Q: The target is a YgjP-like metallopeptidase domain-containing protein from unclassified Candidatus Peregrinibacteria.

Target sequence: MSFFSLQTETPTFTLKVSSRARRLRLIVKETGEVIVTCPRWISRRRATQFVVQHESWIAVQQEKARRREGPRYSLSGGSLEEYQENKERARTIVTGLIAEFNAHYTFSYGTVRIKNTSSRWGSCSAKGNLNFNYRIAFLPRHLAEYIVVHELCHLKELNHSKRFWECVAETIPHYDLCRAELRK

Starting nanobody, numbered sequentially: QVQLQESGGGLVQAGGSLRLSCAASGRAYRIGTMGWFRQAPGKEREFVAAILWSGGRTKYVDSVKGRFTISRDNSKNTVYLEMNSLKPEDTAVYYCGADKYISDTFDEEDDYGYWGQGTQVTVSS

Modelled complex:
């Protein structure tokens, strides 16, 4: 058995050749992007060998970047510019998910609005109007699904009773995991 | 965004030992390199020892090899410098440096983007 089957390719990286650089340097950015800065006299082959030498560390840093983005779903700090740039994408995502899941529930609802709030991912009014934070567009699909189903189920059950959660579980049986993942 | 705090300095007799610590806080989870530099009065800051997070490679200035040992605790984002057989010429302010990069060489001041405030080590003869 060989552990080499876990690593079939050199990690993807951006090579930057710099006249100021005196040594080979590697960073993994918060996005997971790997950048190698290289003096003019260091070949691409040597830079690639350097990346391979550190591939396990690179993988760990890339996984930390993924986890940091995943567990850090935050409602605070949304700028007006970010909201305006992403509002319509969020509306498209939400309306698509509503259509998909409401094929099951067949609830009647009013308007769907995309909001820029700091307090909640969504809400449902007594009149059946659904509101969603634009930042839902940045969530993994399974969390966006949970939020949409959560608000749909408020059309039937206004409080978070046992009946409410049974309603959610009809399409999102592991809603507790989604709740935990969204907690700060 | 990264803050470094040294500790463990003090006064010690020649031949004695000290253990320096440097704890990284803030956005420290992405540090790739940490090291120790020292500055004696009237002199420029000089490299002492460093360690890479990838693979745990270490480097030492020749004058401290065999006497000083650098080590790390990944869970605390902390490096340690065990200093044994101390000599009066080891007297200096010791600075902890850190950087996000992994480099093929890491023994120069310009390799480090974050610095602590320093801790005084005084070795009496």
């Amino acid at each position: 058995m060989s552990f080499f089957s876990l690593q079939t390719e050199t990690p993807t990286f951006t090579l930057k050749v710099s006249s100021r650089a005196r040594r080979l340097r590697l960073i993994v950015k918060e996005t997971g992007e790997v950048i190698v800065t290289c003096p003019r006299w260091i070949s691409r082959r040597r830079a690639t060998q350097f990346v391979v030498q550190h591939e396990s560390w690179i993988a760990v840093q890339q996984e930390k970047a993924r986890r940091r983005e995943g567990p850090r779903y935050s409602l605070s700090g949304g700028s007006l510019e970010e909201y305006q740039e992403n509002k319509e994408r969020a509306r498209t995502i939400v309306t698509g998910l509503i259509a998909e899941f409401n094929a099951h529930y067949t609830f009647s609802y009013g308007t769907v609005r995309i909001k820029n709030t700091s307090s909640r991912w969504g809400s449902c009014s007594a009149k059946g109007n659904l509101n969603f934070n634009y930042r839902i567009a940045f969530l993994p699909r399974h969390l966006a699904e949970y939020i949409v189903v959560h608000e749909l189920c408020h059309l039937k059950e206004l409080n978070h009773s046992k009946r409410f959660w049974e309603c959610v579980a009809e399409t999102i049986p592991h809603y507790d995991l989604c709740r935990a993942e969204l907690r700060k | 965004q990264v803050q470094l705090q040294e500790s463990g300095g003090g006064l010690v007799q020649a031949g004695g030992s000290l253990r320096l610590s440097c704890a990284a806080s803030g956005r420290a989870y992405r540090i790739g390199t940490m090291g120790w530099f020292r500055q004696a009065p009237g002199k420029e800051r000089e490299f002492v020892a460093a360690i890479l997070w990838s693979g745990g490679r270490t480097k030492y200035v020749d004058s401290v090899k065999g006497r000083f040992t650098i080590s790390r605790d990944n869970s605390k984002n902390t490096v340690y410098l065990e200093m044994n057989s101390l000599k009066p010429e080891d007297t200096a302010v010791y600075y902890c440096g850190a950087d996000k990069y992994i480099s093929d060489t890491f023994d120069e001041e310009d390799d480090y983007g974050y610095w602590g405030q320093g801790t005084q080590v005084t070795v009496s003869s």

A: All structures and outcomes here are computed predictions, untested by experiment.

Q: The binder's Asp104, in CDR3, hydrogen-bonds to the backbone of target Leu24 and rests against Leu24 and Phe50. Is the binder improved by D104W?

A: It appears not; predicted binding worsens sharply. The binder cannot be placed reliably, perhaps because the bulky indole crowds that backbone pairing.

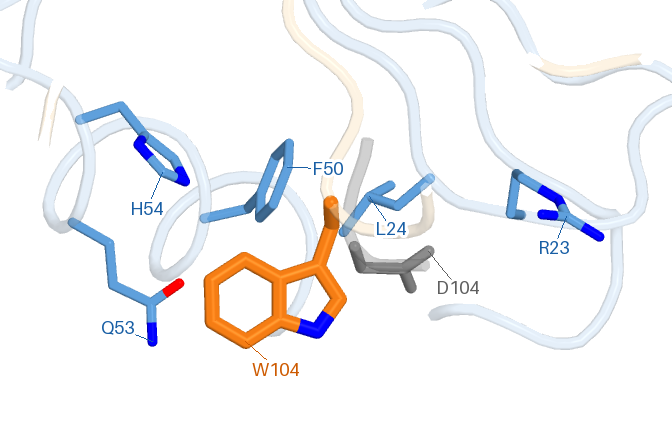
D104W overlaid on the earlier pose near target Leu24 and Phe50, with the old side chain gray, the new orange and target residues blue. In every panel, a dashed line is a polar contact in that particular model; the description keeps to bonds found in a majority of the models.

Q: Binder Arg30, in CDR1, forms a salt bridge with target Glu30, and CDR3's Lys100 lies against target Ile27. Say we introduce R30S and K100D. Gain, loss or no real change?

A: A predicted loss, and the binding position becomes uncertain. Both mutations shorten a side chain and remove positive charge, but their effects cannot be separated.

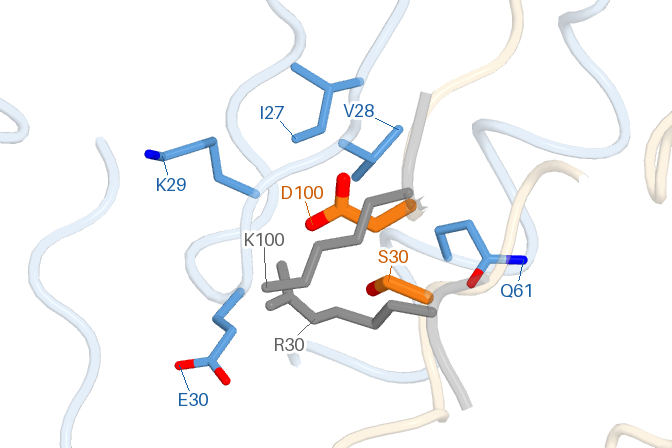
R30S and K100D near target Ile27 and Glu30.

Q: Binder Tyr29 touches target Arg68. Binder Ile102 pairs backbones with target Leu26 and nestles against Phe50, His54 and Trp57. Assume Y29G and I102P are introduced. Is binding predicted to drop?

A: Yes, steeply, with no dependable pose. Proline lacks the amide hydrogen used in backbone pairing, and glycine gives up the aromatic ring; either could be responsible.

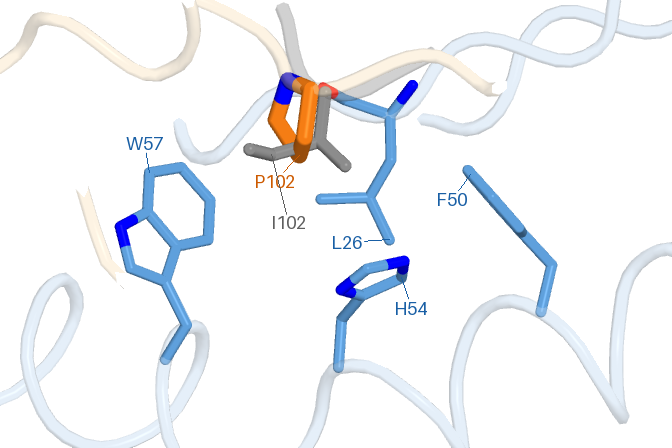
I102P overlaid on the earlier pose near target Leu26, Phe50, His54 and Trp57.

Q: Binder Arg27, in CDR1, also bridges to target Glu30. Would you expect R27G to help engagement?

A: No, predicted engagement is about the same, so the baseline stays. The glycine only grazes target Tyr73, and these contacts don't explain why losing the bridge costs so little.

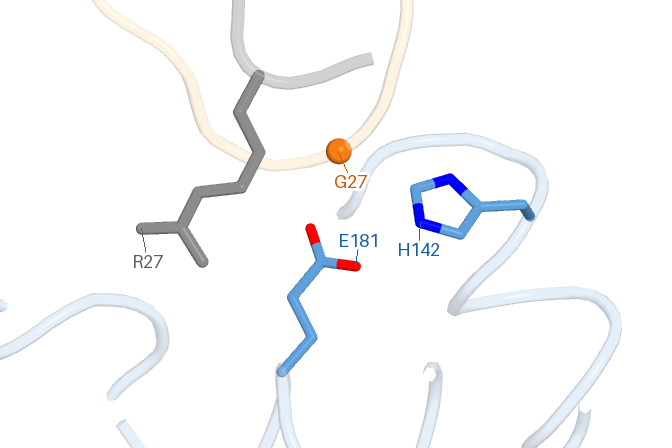
R27G, with the old binder overlaid on the new pose, near target His142 and Glu181.

Q: Binder Glu108, in CDR3, forms salt bridges with target Arg22 and Arg23. True or false: E108W would boost affinity.

A: False; predicted affinity goes down, and the pose is uncertain. Such a large ring may fit poorly beside these arginines.

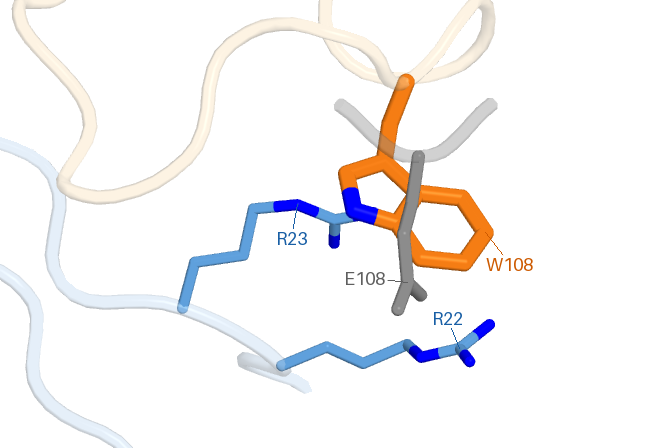
E108W near target Arg22 and Arg23.

Q: What happens when the binder carries I102N, replacing the isoleucine that meets target Leu26, Phe50, His54 and Trp57?

A: Predicted binding deteriorates badly, and no trustworthy pose emerges. Asparagine is similar in size but polar, suggesting that this aromatic patch needs a hydrophobic partner.

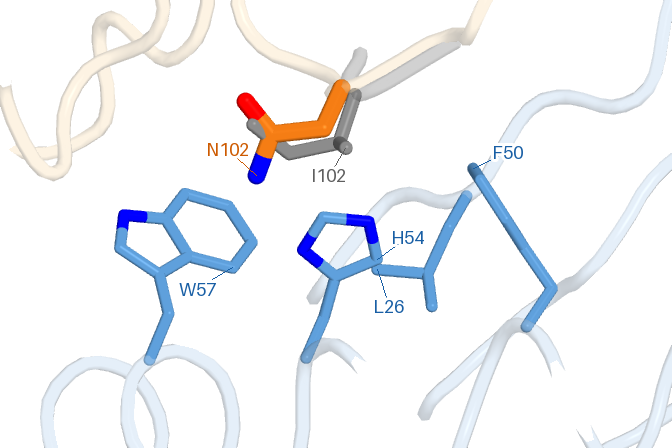
I102N overlaid on the earlier pose near target Leu26, Phe50, His54 and Trp57.

Q: Binder Asp104 contacts target Leu24 and Phe50, while Thr105 hydrogen-bonds to target Arg23. Is the binder improved by D104E with T105V?

A: It appears so in the prediction, and this becomes the baseline. Glu104 keeps the backbone pairing with Leu24 and reaches target Arg46 for a salt bridge. Val105 lies against Arg23 and hydrogen-bonds to it through its backbone. Together these may outweigh the lost contacts, including binder Tyr29 with target Arg68 and binder Ile102 with target Phe50.

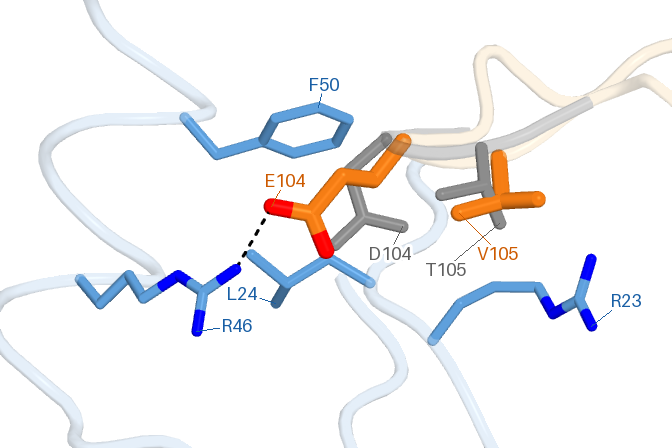
D104E and T105V near target Arg23, Leu24, Arg46 and Phe50.

Q: Binder Trp53, in CDR2, rests against target Trp57. Say we engineer in W53F. Gain, loss or no real change?

A: A predicted gain, and it is carried forward. Phe53 only brushes Trp57, and the pose shifts. The smaller ring may let the binder settle better.

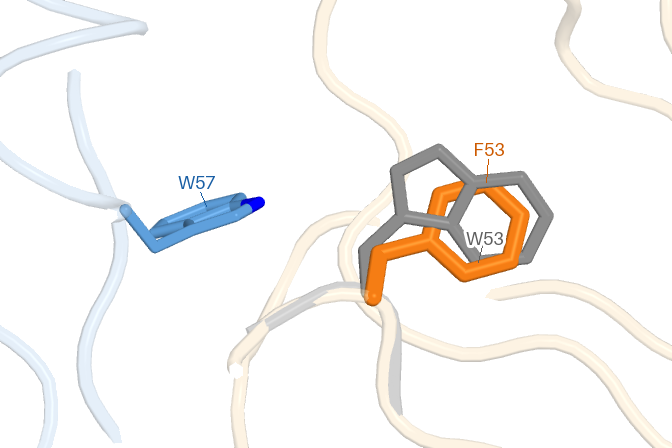
W53F, with the old binder overlaid on the new pose, near target Trp57.

Q: Next door, binder Ser54 hydrogen-bonds to target His54 and touches Trp57. Assume S54T is introduced. Is binding predicted to drop?

A: Yes, by a lot. Threonine makes the same contacts, so they don't explain the result. There may be little room for its extra methyl group.

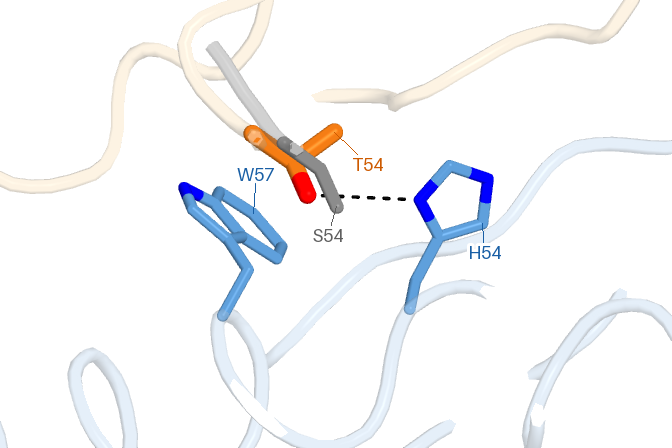
S54T near target His54 and Trp57.

Q: Binder Tyr101 lies along target Arg25, Leu26 and Ile27, and Ile102 now sits against Leu26, His54 and Trp57. Would you expect Y101W with I102V to help?

A: No, the pair is predicted to hinder engagement severely, leaving the pose unresolved. Tryptophan might crowd the strand, or valine might underfill the aromatic patch.

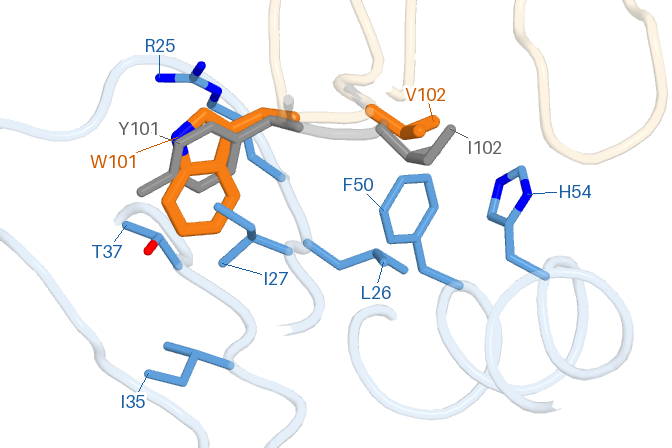
Y101W and I102V overlaid on the earlier pose near target Arg25, Leu26, Ile27 and Phe50.

Q: Binder Glu108 still bridges to target Arg22 and Arg23. True or false: E108H would boost affinity.

A: False; predicted affinity stays level, and the baseline keeps glutamate. Histidine only skims Arg23, so the bridges seem dispensable here. Tryptophan's trouble was more likely its bulk than the lost charge.

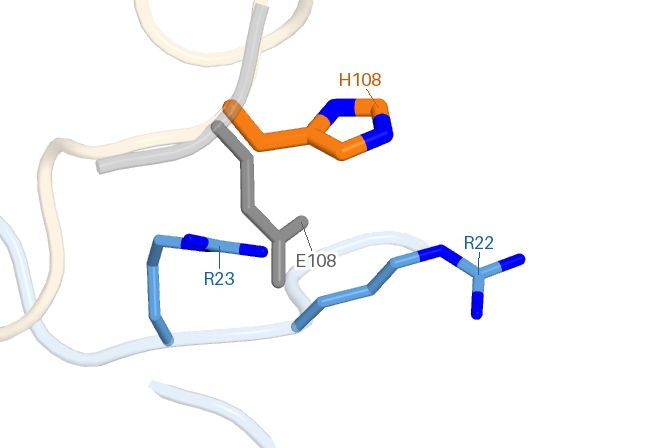
E108H near target Arg22 and Arg23.

Q: Binder Ile102 contacts target Leu26, His54 and Trp57, and Asp110 bridges to target Arg22. What happens with I102V and D110Y?

A: Predicted binding deteriorates greatly, with no reliable placement. Both designs with Val102 fare badly, hinting that isoleucine's extra carbon matters, though neither isolates it.

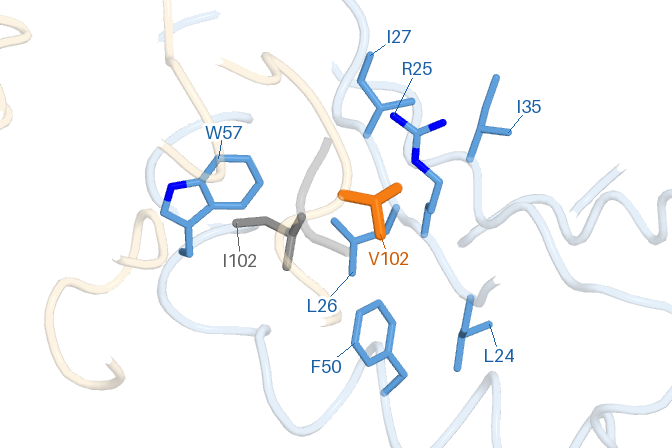
I102V overlaid on the earlier pose near target Leu26, Phe50 and Trp57.

Q: Is the binder improved by Y101N, at the tyrosine covering target Arg25, Leu26 and Ile27?

A: It appears not; predicted binding is far weaker and the pose is in doubt. A short amide probably cannot replace the ring's broad contact with this strand.

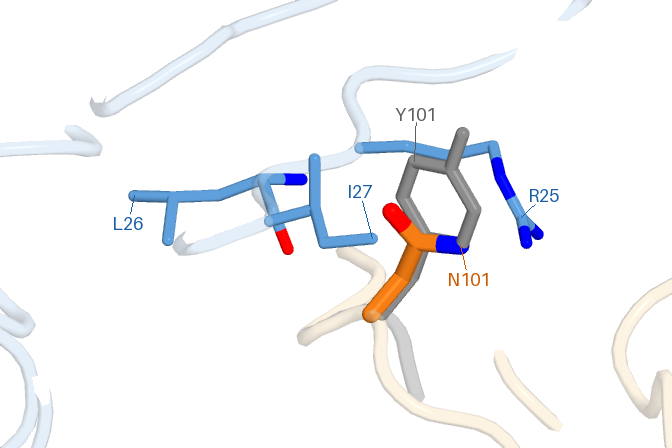
Y101N near target Arg25, Leu26 and Ile27.

Q: Binder Asp99, in CDR3, forms a salt bridge with target Arg25. Say we make D99S. Gain, loss or no real change?

A: A predicted gain, giving a new baseline. Ser99 has no lasting target contact, and binder Tyr101 loses touch with target Leu26, so the contacts don't explain it. Serine may simply suit the loop's shape better.

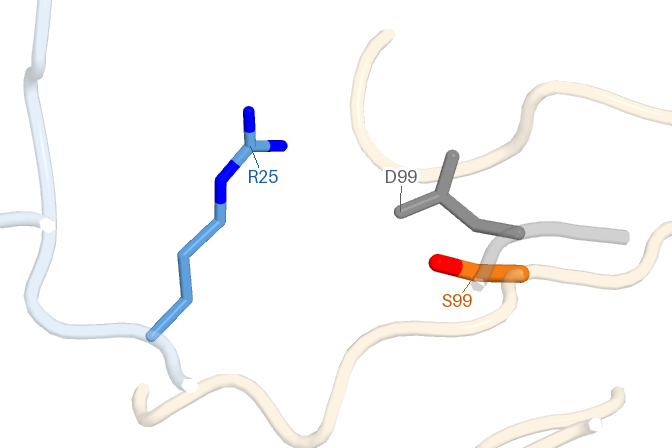
D99S near target Arg25.

Q: Binder Tyr101 now contacts target Arg25 and Ile27, and Val105 lies against target Arg23. Assume Y101L and V105T are introduced. Is binding predicted to drop?

A: Yes, it is predicted to drop. Leu101 keeps Ile27 but loses Arg25, while Thr105 hydrogen-bonds to Arg23 without lying against it. New polar contacts elsewhere apparently cannot make up for the reduced packing, though neither mutation can be singled out.

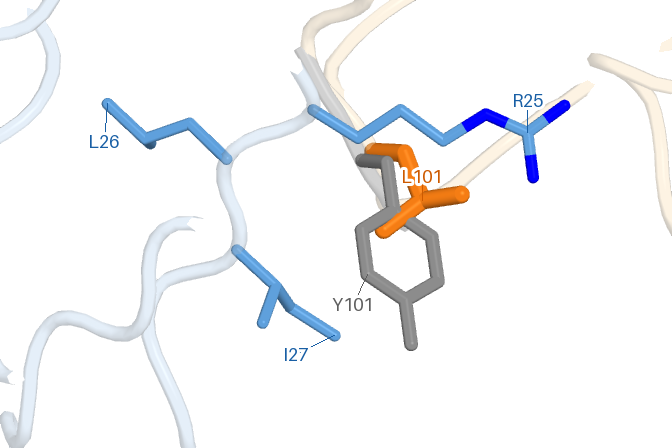
Y101L near target Arg25, Leu26 and Ile27.

Q: Binder Ser54 meets target His54 and Trp57, and Glu108 bridges to target Arg22 and Arg23. Would you expect S54T with E108T to help?

A: No, predicted engagement suffers heavily. Thr54 retains serine's contacts, Thr108 scarcely reaches Arg23, and binder Ser103 gains a hydrogen bond to target Leu24. S54T is the likelier cause, since it did similar damage alone.

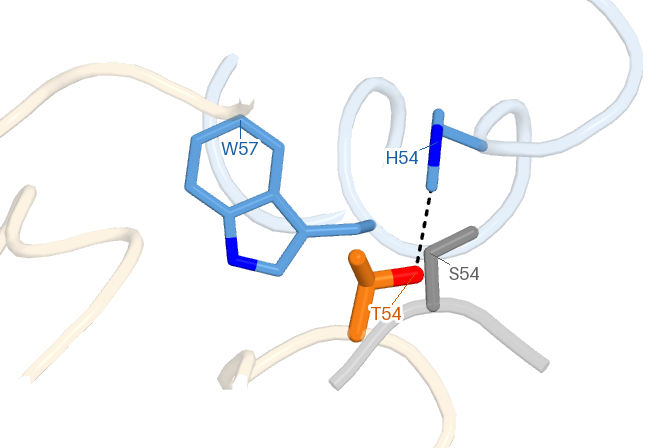
S54T near target His54 and Trp57.

Q: Binder Arg30 now rests against target Lys29 and Glu30, while CDR3's Gly113 makes no regular target contact. True or false: R30G with G113K would boost affinity.

A: True, predicted affinity goes up, and both join the baseline. Gly30 lightly brushes target Trp57 and Gln61, and Lys113 stays clear. Binder Tyr29 gains target Glu30, and Ser103 gains Arg25 and a hydrogen bond to Leu24's backbone, while binder Glu104 loses Leu24 and Arg46. The loops may be seating better, but neither mutation can be credited alone.

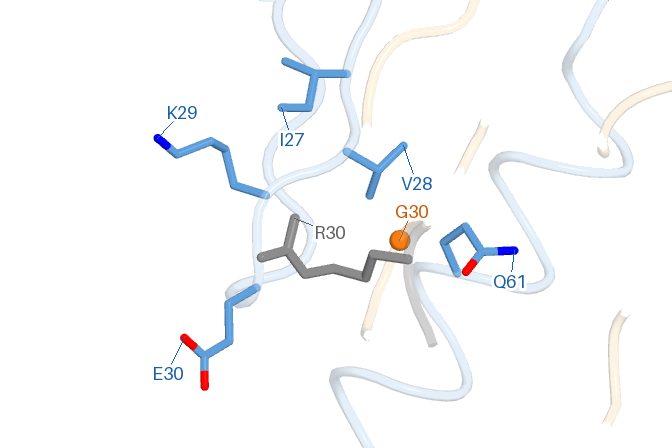
R30G near target Lys29, Glu30 and Gln61.

Q: Binder Ser54 contacts target His54 and Trp57, and Tyr101 contacts target Arg25 and Ile27. What happens with S54N and Y101D?

A: Predicted binding deteriorates sharply, and the pose cannot be trusted. Enlarging the serine and removing the ring both echo earlier losses, so either could be at fault.

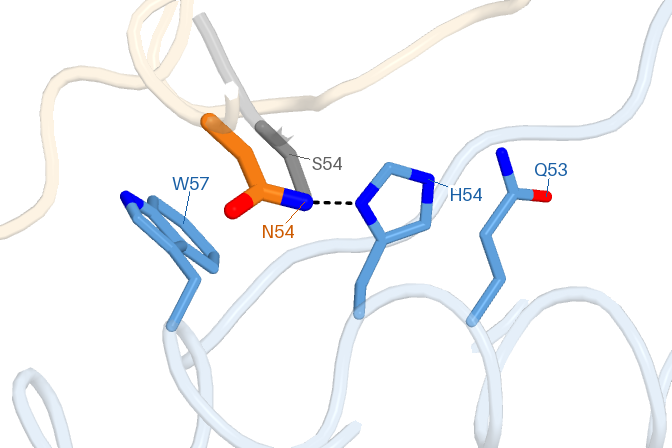
S54N near target Gln53, His54 and Trp57.

Q: Which design is best overall?

A: The one carrying R30G, W53F, D99S, D104E, T105V and G113K. It is predicted to bind far better than the start, with a confidently modelled interface.

Final sequence: QVQLQESGGGLVQAGGSLRLSCAASGRAYGIGTMGWFRQAPGKEREFVAAILFSGGRTKYVDSVKGRFTISRDNSKNTVYLEMNSLKPEDTAVYYCGASKYISEVFDEEDDYKYWGQGTQVTVSS

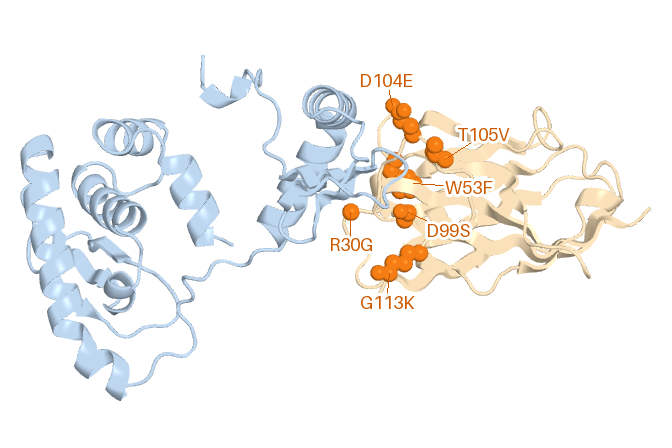
The final complex, with the target pale blue, the binder pale orange and the changed side chains as orange spheres.

Q: What does this target want from a binder?

A: The predictions favor a CDR3 running along target residues Arg23 to Ile27. Binder Ile102 pairs backbones with Leu26 and sets a hydrophobic side chain against His54 and Trp57, while the ring of Tyr101 covers Arg25 and Ile27. Binder Ser103 bonds to Leu24's backbone, Glu104 touches Phe50 and Val105 lies against Arg23. In CDR2, they favor a small serine at 54, hydrogen-bonded to target His54, and phenylalanine over tryptophan at 53.

Salt bridges seem less decisive: those from binder positions 27 and 108 can go at little predicted cost, and serine outperforms aspartate at 99. The predictions argue against polar replacements at 101 or 102, anything larger than serine at 54, and tryptophan at 104 or 108.